Biochemist: How does a binder grip a site that combines greasy helical side chains, charged groups and loops with exposed backbone? Our target is a bacterial GntR family transcriptional regulator.

Its sequence is: MNIVVSNTSGVPIYEQIAKAIKNEILSGDLKENSALPSIRSLASELRVSVITTKRAYEELERDGFIYTLPGKGSYVAEQNKELLMEEKLREIEEKLGEAIDIANSIGLNFEELVGMLKTLKEL

The starting minibinder is: NRMLRLKVRVIESEIRKAAAKYAENAREYRAVARKLARSSDGDERDLLKDELEELTFQMTAFVNRLAKLYRHLEKAQEELAASQ

Here is the predicted structure of the unmutated complex.
């Protein structure tokens, strides 16, 4: 499992872990019903606390990306990846449309709006 | 130079957000530390100590992000100065 965590991003480490695993599930690299590493094993591999790793797994389970079988471990839950992707694309479209409308209302031109987006992406 | 001023403004906004998140975590750290100081239950104390470690990791992450943002700000301010 290829997870890189960083103290330089300003994002809590448990969120970085959860996002990385979620992305692997959504990409299909982690298949439905496959086992995740134990919390202890992953914490050792990433050199982070067991509590941080446990919190990441709890978030993934709360969001429906994994399930836990007592005494056996955590597993990838079934996903409707196409429906989820479509929902996220609609959300992006809505937010971009709102940003465009706001920019128009204050006279912020297209080049300036794109510049703001590029700056945010760099940070 | 309106574009460069907008760039500086965006970076400054991100700095304010990161500083606010650091302050929130520092407040939580102090609250957990006070609870640990009053606790005599070994299992509770162990959980509170683990929570303090996680908060320390999070606060370090925000300090590092602030350092990165200030480097971006310095570079953007140099670009703005050079454009005037």
């Amino acid at each position: 499992m290829n997870i890189v965590v960083s103290n330089t991003s300003g994002v809590p480490i448990y969120e970085q872990i959860a996002k990385a695993i979620k992305n692997e599930i959504l990409s299909g690299d982690l298949k439905e019903n496959s086992a995740l590493p134990s919390i202890r094993s992953l914490a050792s591999e990433l050199r982070v606390s067991v509590i941080t790793t446990k919190r990441a797994y709890e978030e993934l389970e709360r969001d429906g990306f994994i399930y836990t079988l007592p005494g056996k471990g955590s597993y990838v839950a079934e996903q409707n990846k196409e429906l989820l992707m479509e929902e996220k694309l609609r959300e992006i479209e809505e937010k971009l449309g709102e940003a465009i409308d706001i920019a128009n209302s204050i006279g912020l031109n297209f080049e300036e709006l794109v510049g703001m987006l590029k700056t945010l992406k760099e940070l | 130079n309106r574009m460069l001023r907008l760039k500086v403004r965006v970076i400054e906004s991100e700095i304010r957000k990161a500083a606010a998140k650091y302050a929130e975590n520092a407040r939580e750290y102090r609250a957990v530390a006070r609870k640990l100081a009053r606790s005599s239950d070994g299992d509770e104390r162990d959980l509170l100590k683990d929570e303090l470690e996680e908060l320390t990791f999070q606060m370090t992450a925000f300090v590092n992000r602030l350092a990165k943002l200030y480097r971006h700000l310095e570079k953007a301010q140099e670009e703005l100065a050079a454009s005037q």

Structural biologist: It begins with two helices. Helix 1 lies along the target from Gly107 to Leu123, while helix 2 meets the stretch from Asn7 to Ile13 and also reaches Leu123. Every structure and binding outcome here comes from computation, not experiment.

Biochemist: What does M3H+R65N do?

Structural biologist: The modelled interface deteriorates sharply. In the starting design, our reference, binder Met3 rests against target Glu111 and Glu112, while binder Arg65 touches target Gly10 and hydrogen-bonds to the Leu123 backbone. Asparagine may lack that reach, but the variant cannot be placed reliably, and either change could be responsible.

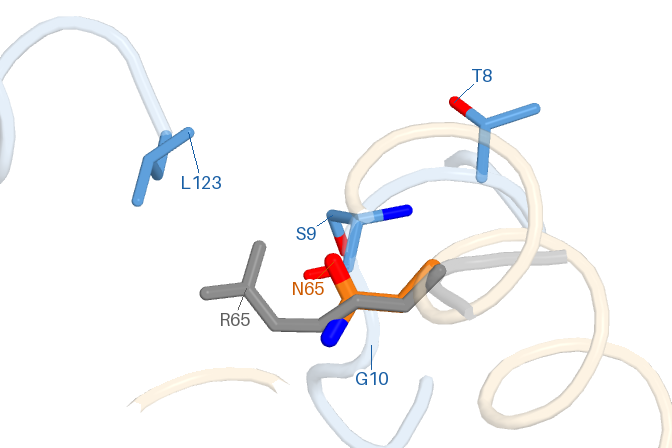
R65N is overlaid on the earlier pose near target Gly10 and Leu123, with the old side chain gray, the new one orange and target residues blue. Each close-up shows one of several predicted models, with close polar atoms joined by dashes; the text counts only contacts that most of the models share.

Biochemist: And R2N+R65E?

Structural biologist: It is predicted to weaken binding greatly. The reference's Arg2, on helix 1, forms a salt bridge with target Glu112 and a hydrogen bond to the Gly107 backbone. Asparagine removes that charge, and glutamate at 65 cannot donate a hydrogen bond as arginine does. No dependable pose shows which matters more.

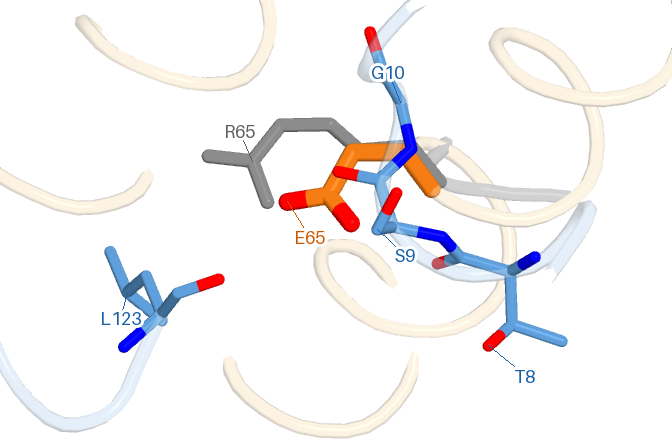
R65E is overlaid on the earlier pose beside target Gly10 and Leu123.

Biochemist: What about leucines on helix 2, N64L+R65L?

Structural biologist: The modelled interface deteriorates. Binder Asn64 ordinarily touches target Thr8 and bonds to the Asn7 backbone. Leucine side chains can replace neither that bond nor Arg65's, a plausible cost, although the variant's placement is uncertain.

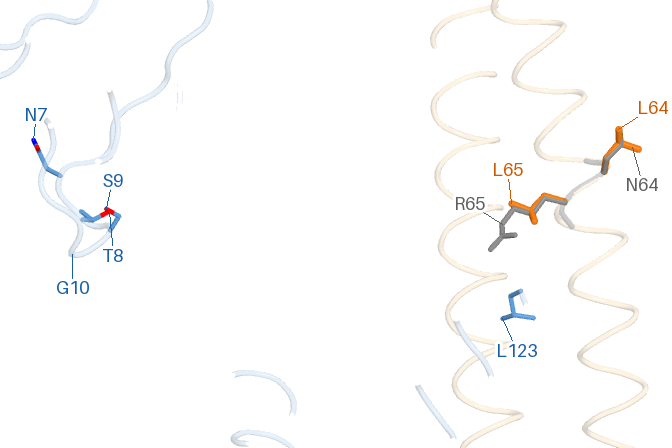
N64L+R65L is shown with target Asn7, Thr8, Gly10 and Leu123.

Biochemist: How does A61G+F62Y fare?

Structural biologist: The modelled interface improves, and this becomes the reference. On helix 2, Ala61 sits against target Asn7, whereas glycine only grazes that loop. Tyr62 keeps phenylalanine's contact with target Gly10, and binder Glu54 gains hydrogen bonds to target Ser49. Removing a methyl may let the helix settle differently, but neither change is isolated.

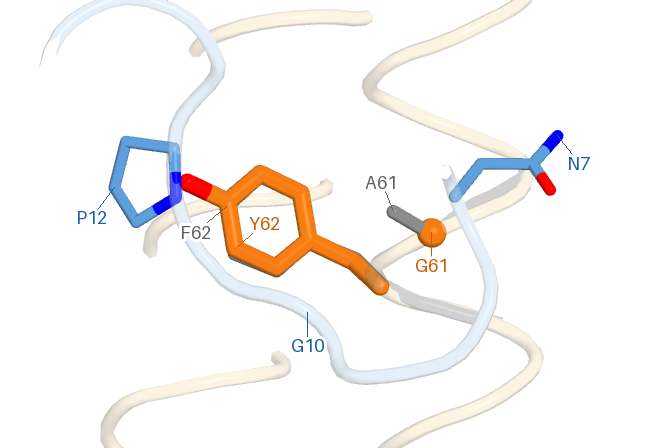
A61G+F62Y is shown near target Asn7, Gly10 and Pro12, with the old binder overlaid on the new pose.

Biochemist: From there, what does R2K+G61Y give?

Structural biologist: Much weaker predicted binding. Lys2 keeps the salt bridge to target Glu112 but loses the Gly107 bond. Tyr61 bonds to the target's Gly10 backbone and touches Pro12, yet binder Tyr62 leaves Gly10, Gln58 leaves Ile13, and Glu54 loses its Ser49 backbone bond. The bulky ring seems to gain contacts at its neighbours' expense.

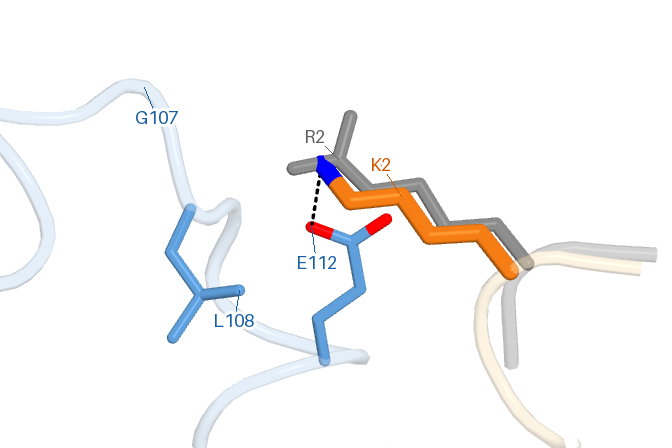
R2K is shown with target Gly107, Leu108 and Glu112.

Biochemist: And R2D+E14F?

Structural biologist: The modelled interface deteriorates severely, with no trustworthy pose. Aspartate at binder position 2 could repel target Glu112. Binder Glu14, also on helix 1, lies against target Leu120 and Leu123, where phenylalanine sounds suitable, but its own effect is unknown.

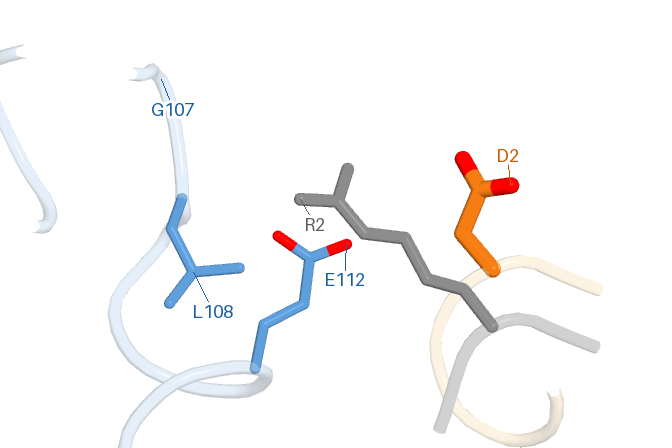
R2D appears beside target Gly107, Leu108 and Glu112.

Biochemist: What happens with F57Q+N64H?

Structural biologist: Binding is predicted to weaken. Phe57, on helix 2, nestles against target Val5, Ser6, Asn7 and Ile13. Neither Gln57 nor His64 holds a lasting contact, so the ring's packing and Asn64's backbone bond both disappear. Binder Glu54 also loses its Ile13 contact and Ser49 bonds.

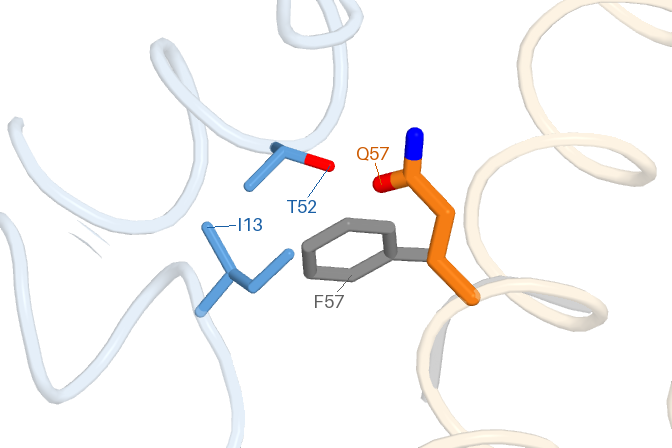
F57Q is shown near target Ile13 and Thr52, with the old binder overlaid on the new pose.

Biochemist: How about F57M+L69F?

Structural biologist: The modelled interface deteriorates. Phe69, further along helix 2, touches target Leu123 as leucine does, but Met57 finds no stable partner. The binder shifts, its Ile11 reaching target Thr119 while Glu54 suffers the same losses as before. Hydrophobicity alone may be insufficient at 57.

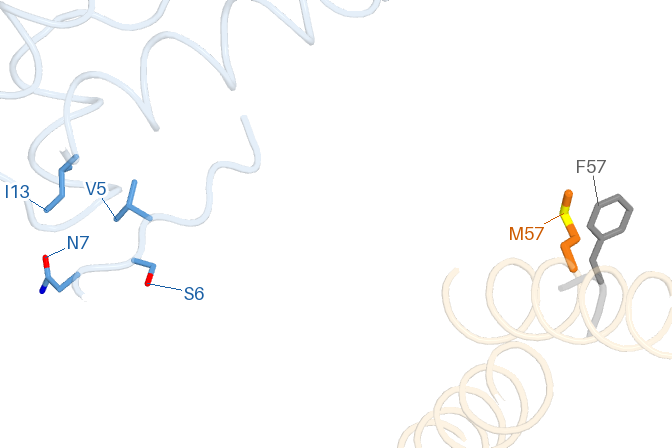
F57M is shown with target Val5, Ser6, Asn7 and Ile13.

Biochemist: And E51F+E54D?

Structural biologist: This is predicted to strengthen binding greatly, and it becomes the reference. On helix 2, Glu51 has no consistent partner, whereas Phe51 lies against target Ile51 and Arg55, both suitable surfaces for a ring. The shorter Asp54 stops packing against target Thr52 but keeps hydrogen bonds to it and Ser49, still touching Ile13 and Val48. Binder Glu28 gains a salt bridge to target Arg55, and binder Leu47 meets target Val50. The broader interface probably explains the gain, with credit going to the pair.

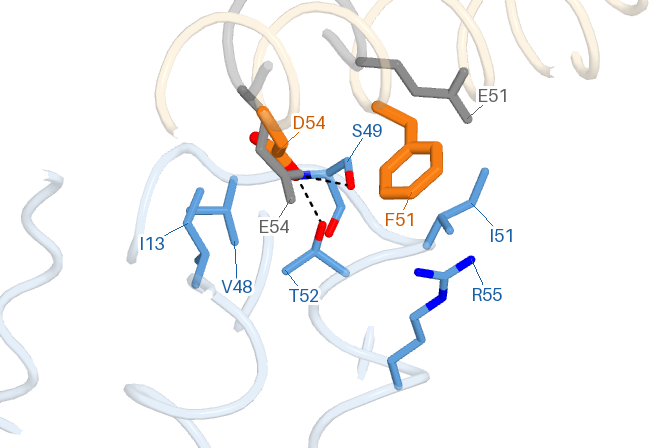
E51F+E54D is shown with target Ile13, Val48, Ser49, Ile51, Thr52 and Arg55.

Biochemist: What does R2N+F57T do to that reference?

Structural biologist: The modelled interface deteriorates markedly. Asn2 hydrogen-bonds to target Glu112, giving up the salt bridge and Gly107 bond. Thr57 still touches target Asn7 and Ile13, but loses Ser6 and the bond from its own backbone to Asn7. Binder Tyr62 loses its Gly10 backbone bond, and new bonds from Gly61 and Asn64 to target Asn7 apparently cannot compensate.

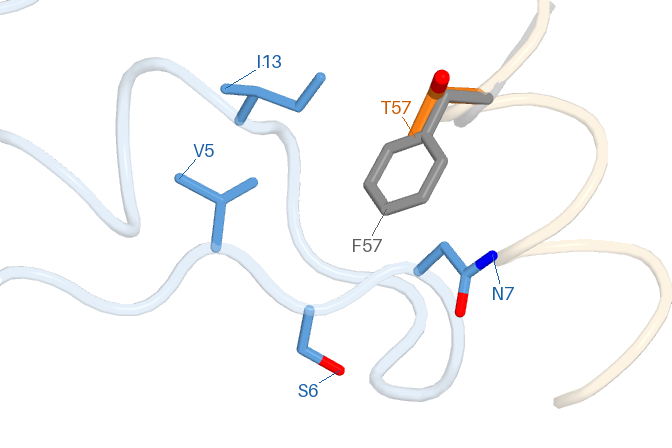
F57T appears beside target Val5, Ser6, Asn7 and Ile13.

Biochemist: What about I11K+D54G?

Structural biologist: Predicted binding weakens greatly. Glycine removes the carboxylate that bonds to target Ser49 and Thr52, while lysine puts a charge where helix 1's Ile11 meets target Leu123. Both could hurt, but the pose is too uncertain to tell.

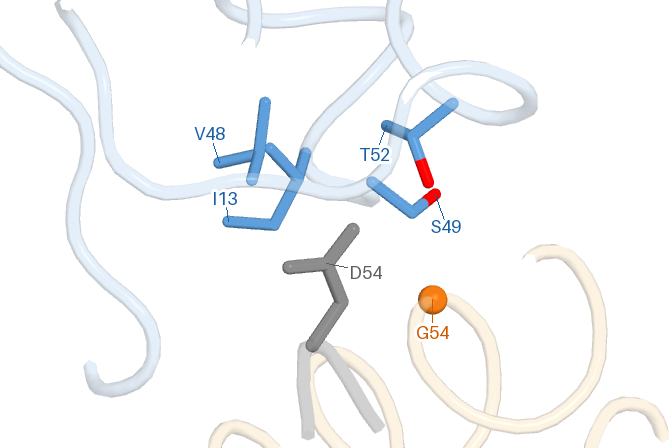
D54G is shown with target Ile13, Val48, Ser49 and Thr52.

Biochemist: And R2K+L48K?

Structural biologist: The modelled interface is about as good, so the reference stays. Lys2 again keeps the Glu112 salt bridge without the Gly107 bond, and position 48 on helix 2 only brushes target Ile51 with either residue. This suggests G61Y is the main problem in R2K+G61Y, although the backgrounds differ.

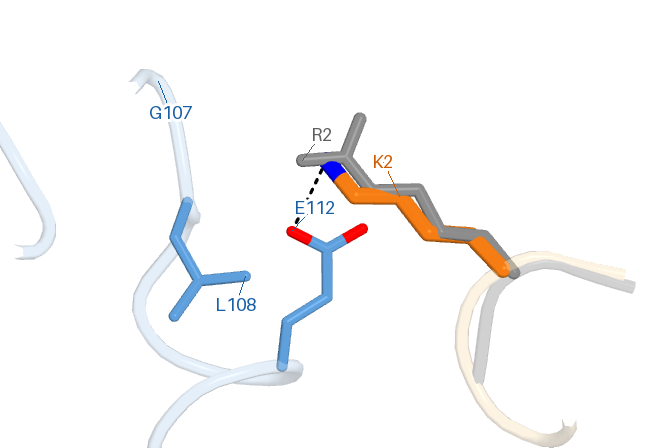
R2K is drawn beside target Gly107, Leu108 and Glu112.

Biochemist: How does R2N+T60Q compare?

Structural biologist: Predicted binding is essentially unchanged, and the reference stands. Asn2 trades arginine's contacts for a hydrogen bond to target Glu112, while position 60 on helix 2 skims target Asn7 either way. The salt bridge thus looks dispensable, which points toward F57T in R2N+F57T and, less directly, R65E in R2N+R65E.

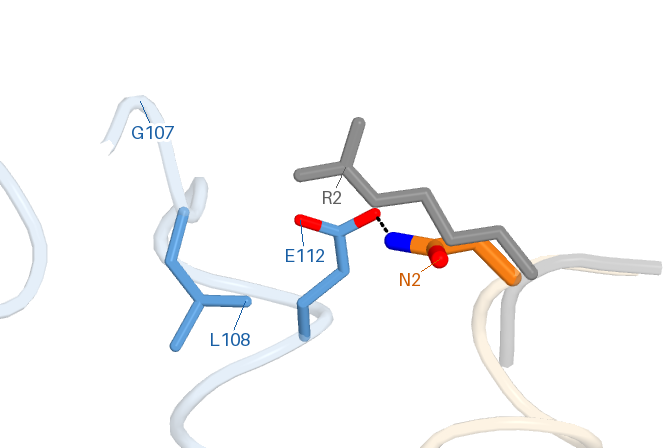
R2N is shown with target Gly107, Leu108 and Glu112.

Biochemist: What comes of D54E+Q58Y?

Structural biologist: A large deterioration in the modelled interface. Glu54 keeps the hydrogen bonds to target Ser49 and Thr52 but leaves Ile13 and Val48. A helical turn along, Tyr58 touches target Pro12 and Ile13 without glutamine's bond to the Ile13 backbone. The salt bridge to target Arg55, the Val50 contact and Phe57's backbone bond also vanish. Earlier references accommodate Glu54, so its length alone may not explain this.

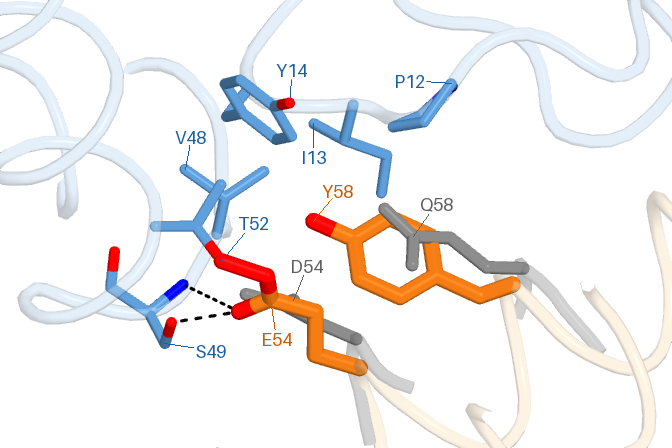
D54E+Q58Y is shown with target Pro12, Ile13, Val48, Ser49 and Thr52.

Biochemist: And D54L+Q58F?

Structural biologist: It is predicted to weaken binding substantially. Leu54 cannot make aspartate's hydrogen bonds and scarcely reaches target Thr52. Phe58 stays against target Pro12 and Ile13 but loses the backbone bond, and the Arg55 salt bridge and Val50 contact go too. Nonpolar groups probably leave the target's polar atoms unsatisfied.

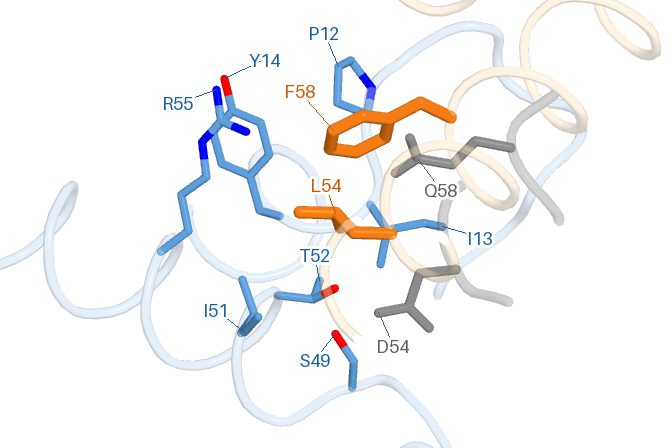
D54L+Q58F appears with target Pro12, Ile13, Ser49 and Thr52.

Biochemist: What does F51H+D54M do?

Structural biologist: The modelled interface deteriorates steeply. His51 keeps target Ile51 and bonds to Ser49, but leaves Arg55. Met54 touches target Ile13 and Val48 with none of aspartate's hydrogen bonds. Binder Gln58 also loses target Pro12, and Tyr62 its Gly10 bond. Packing alone seems inadequate at 54, though histidine may share the blame.

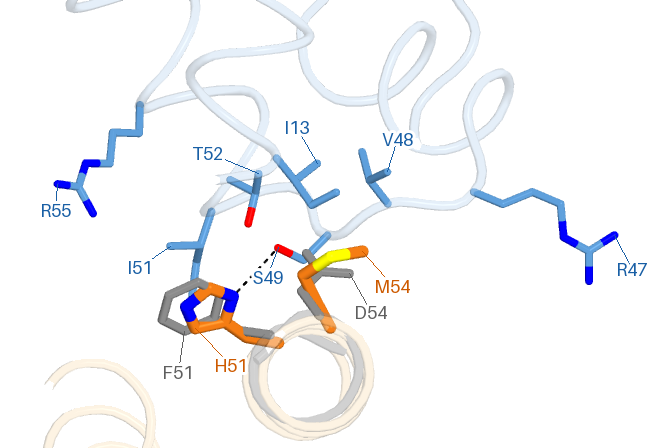
F51H+D54M is shown with target Ile13, Val48, Ser49, Ile51 and Arg55.

Biochemist: How about M3N+V10I?

Structural biologist: Predicted binding holds about level, so neither change is kept. On helix 1, Ile10 meets target Met116, Thr119 and Leu120 just as valine does, while Asn3 keeps Glu112 but leaves Glu111. Binder Leu6 and Glu14 lose target Leu108 and Leu120 respectively, at little apparent cost.

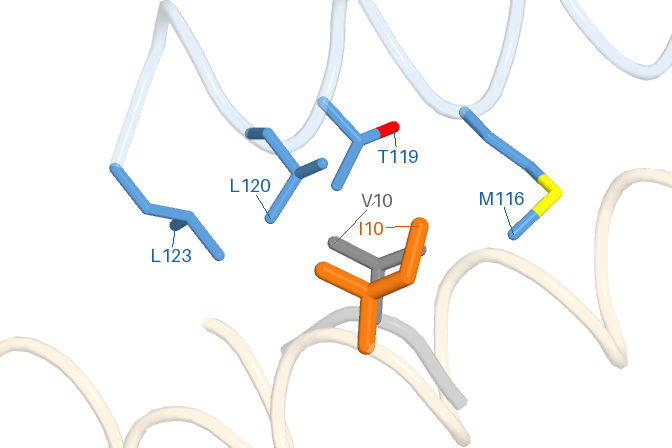
V10I is shown with target Met116, Thr119, Leu120 and Leu123.

Biochemist: Which design is best overall?

Structural biologist: The one carrying E51F+E54D+A61G+F62Y, whose interface is confidently modelled and greatly improved over the start.

Its sequence is: NRMLRLKVRVIESEIRKAAAKYAENAREYRAVARKLARSSDGDERDLLKDFLEDLTFQMTGYVNRLAKLYRHLEKAQEELAASQ

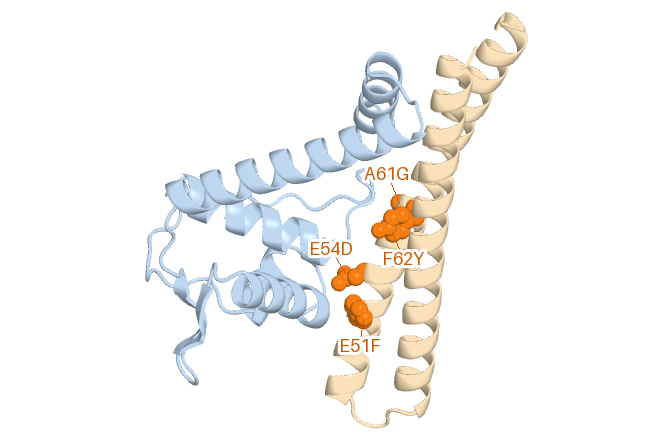
The whole final complex shows the target in pale blue, the binder in pale orange and side chains that differ from the start as orange spheres.

Biochemist: So what does this target want from a binder?

Structural biologist: The predictions favor a helix 2 that combines aromatic packing with well-placed hydrogen bonds. That means Phe51 against target Ile51 and Arg55, Phe57 against target Asn7 and Ile13, and between them a carboxylate at 54 for target Ser49 and Thr52, best seen as aspartate alongside Phe51. They also favor a small residue at 61, with Gln58, Tyr62 and Arg65 bonding to the target backbone at Ile13, Gly10 and Leu123 respectively.

On helix 1, nonpolar Leu6, Val10 and Ile11 cover the target's Met116, Leu120 and Leu123 patch, while Glu28 pairs with target Arg55. Binder positions 2, 3, 10, 48 and 60 allow some variation.

The predictions disfavor variants that put bulk at 61, remove the ring at 57 or the carboxylate at 54, put an aromatic at 58, or replace Arg65. Because the changes come in pairs, each single-position preference remains an inference.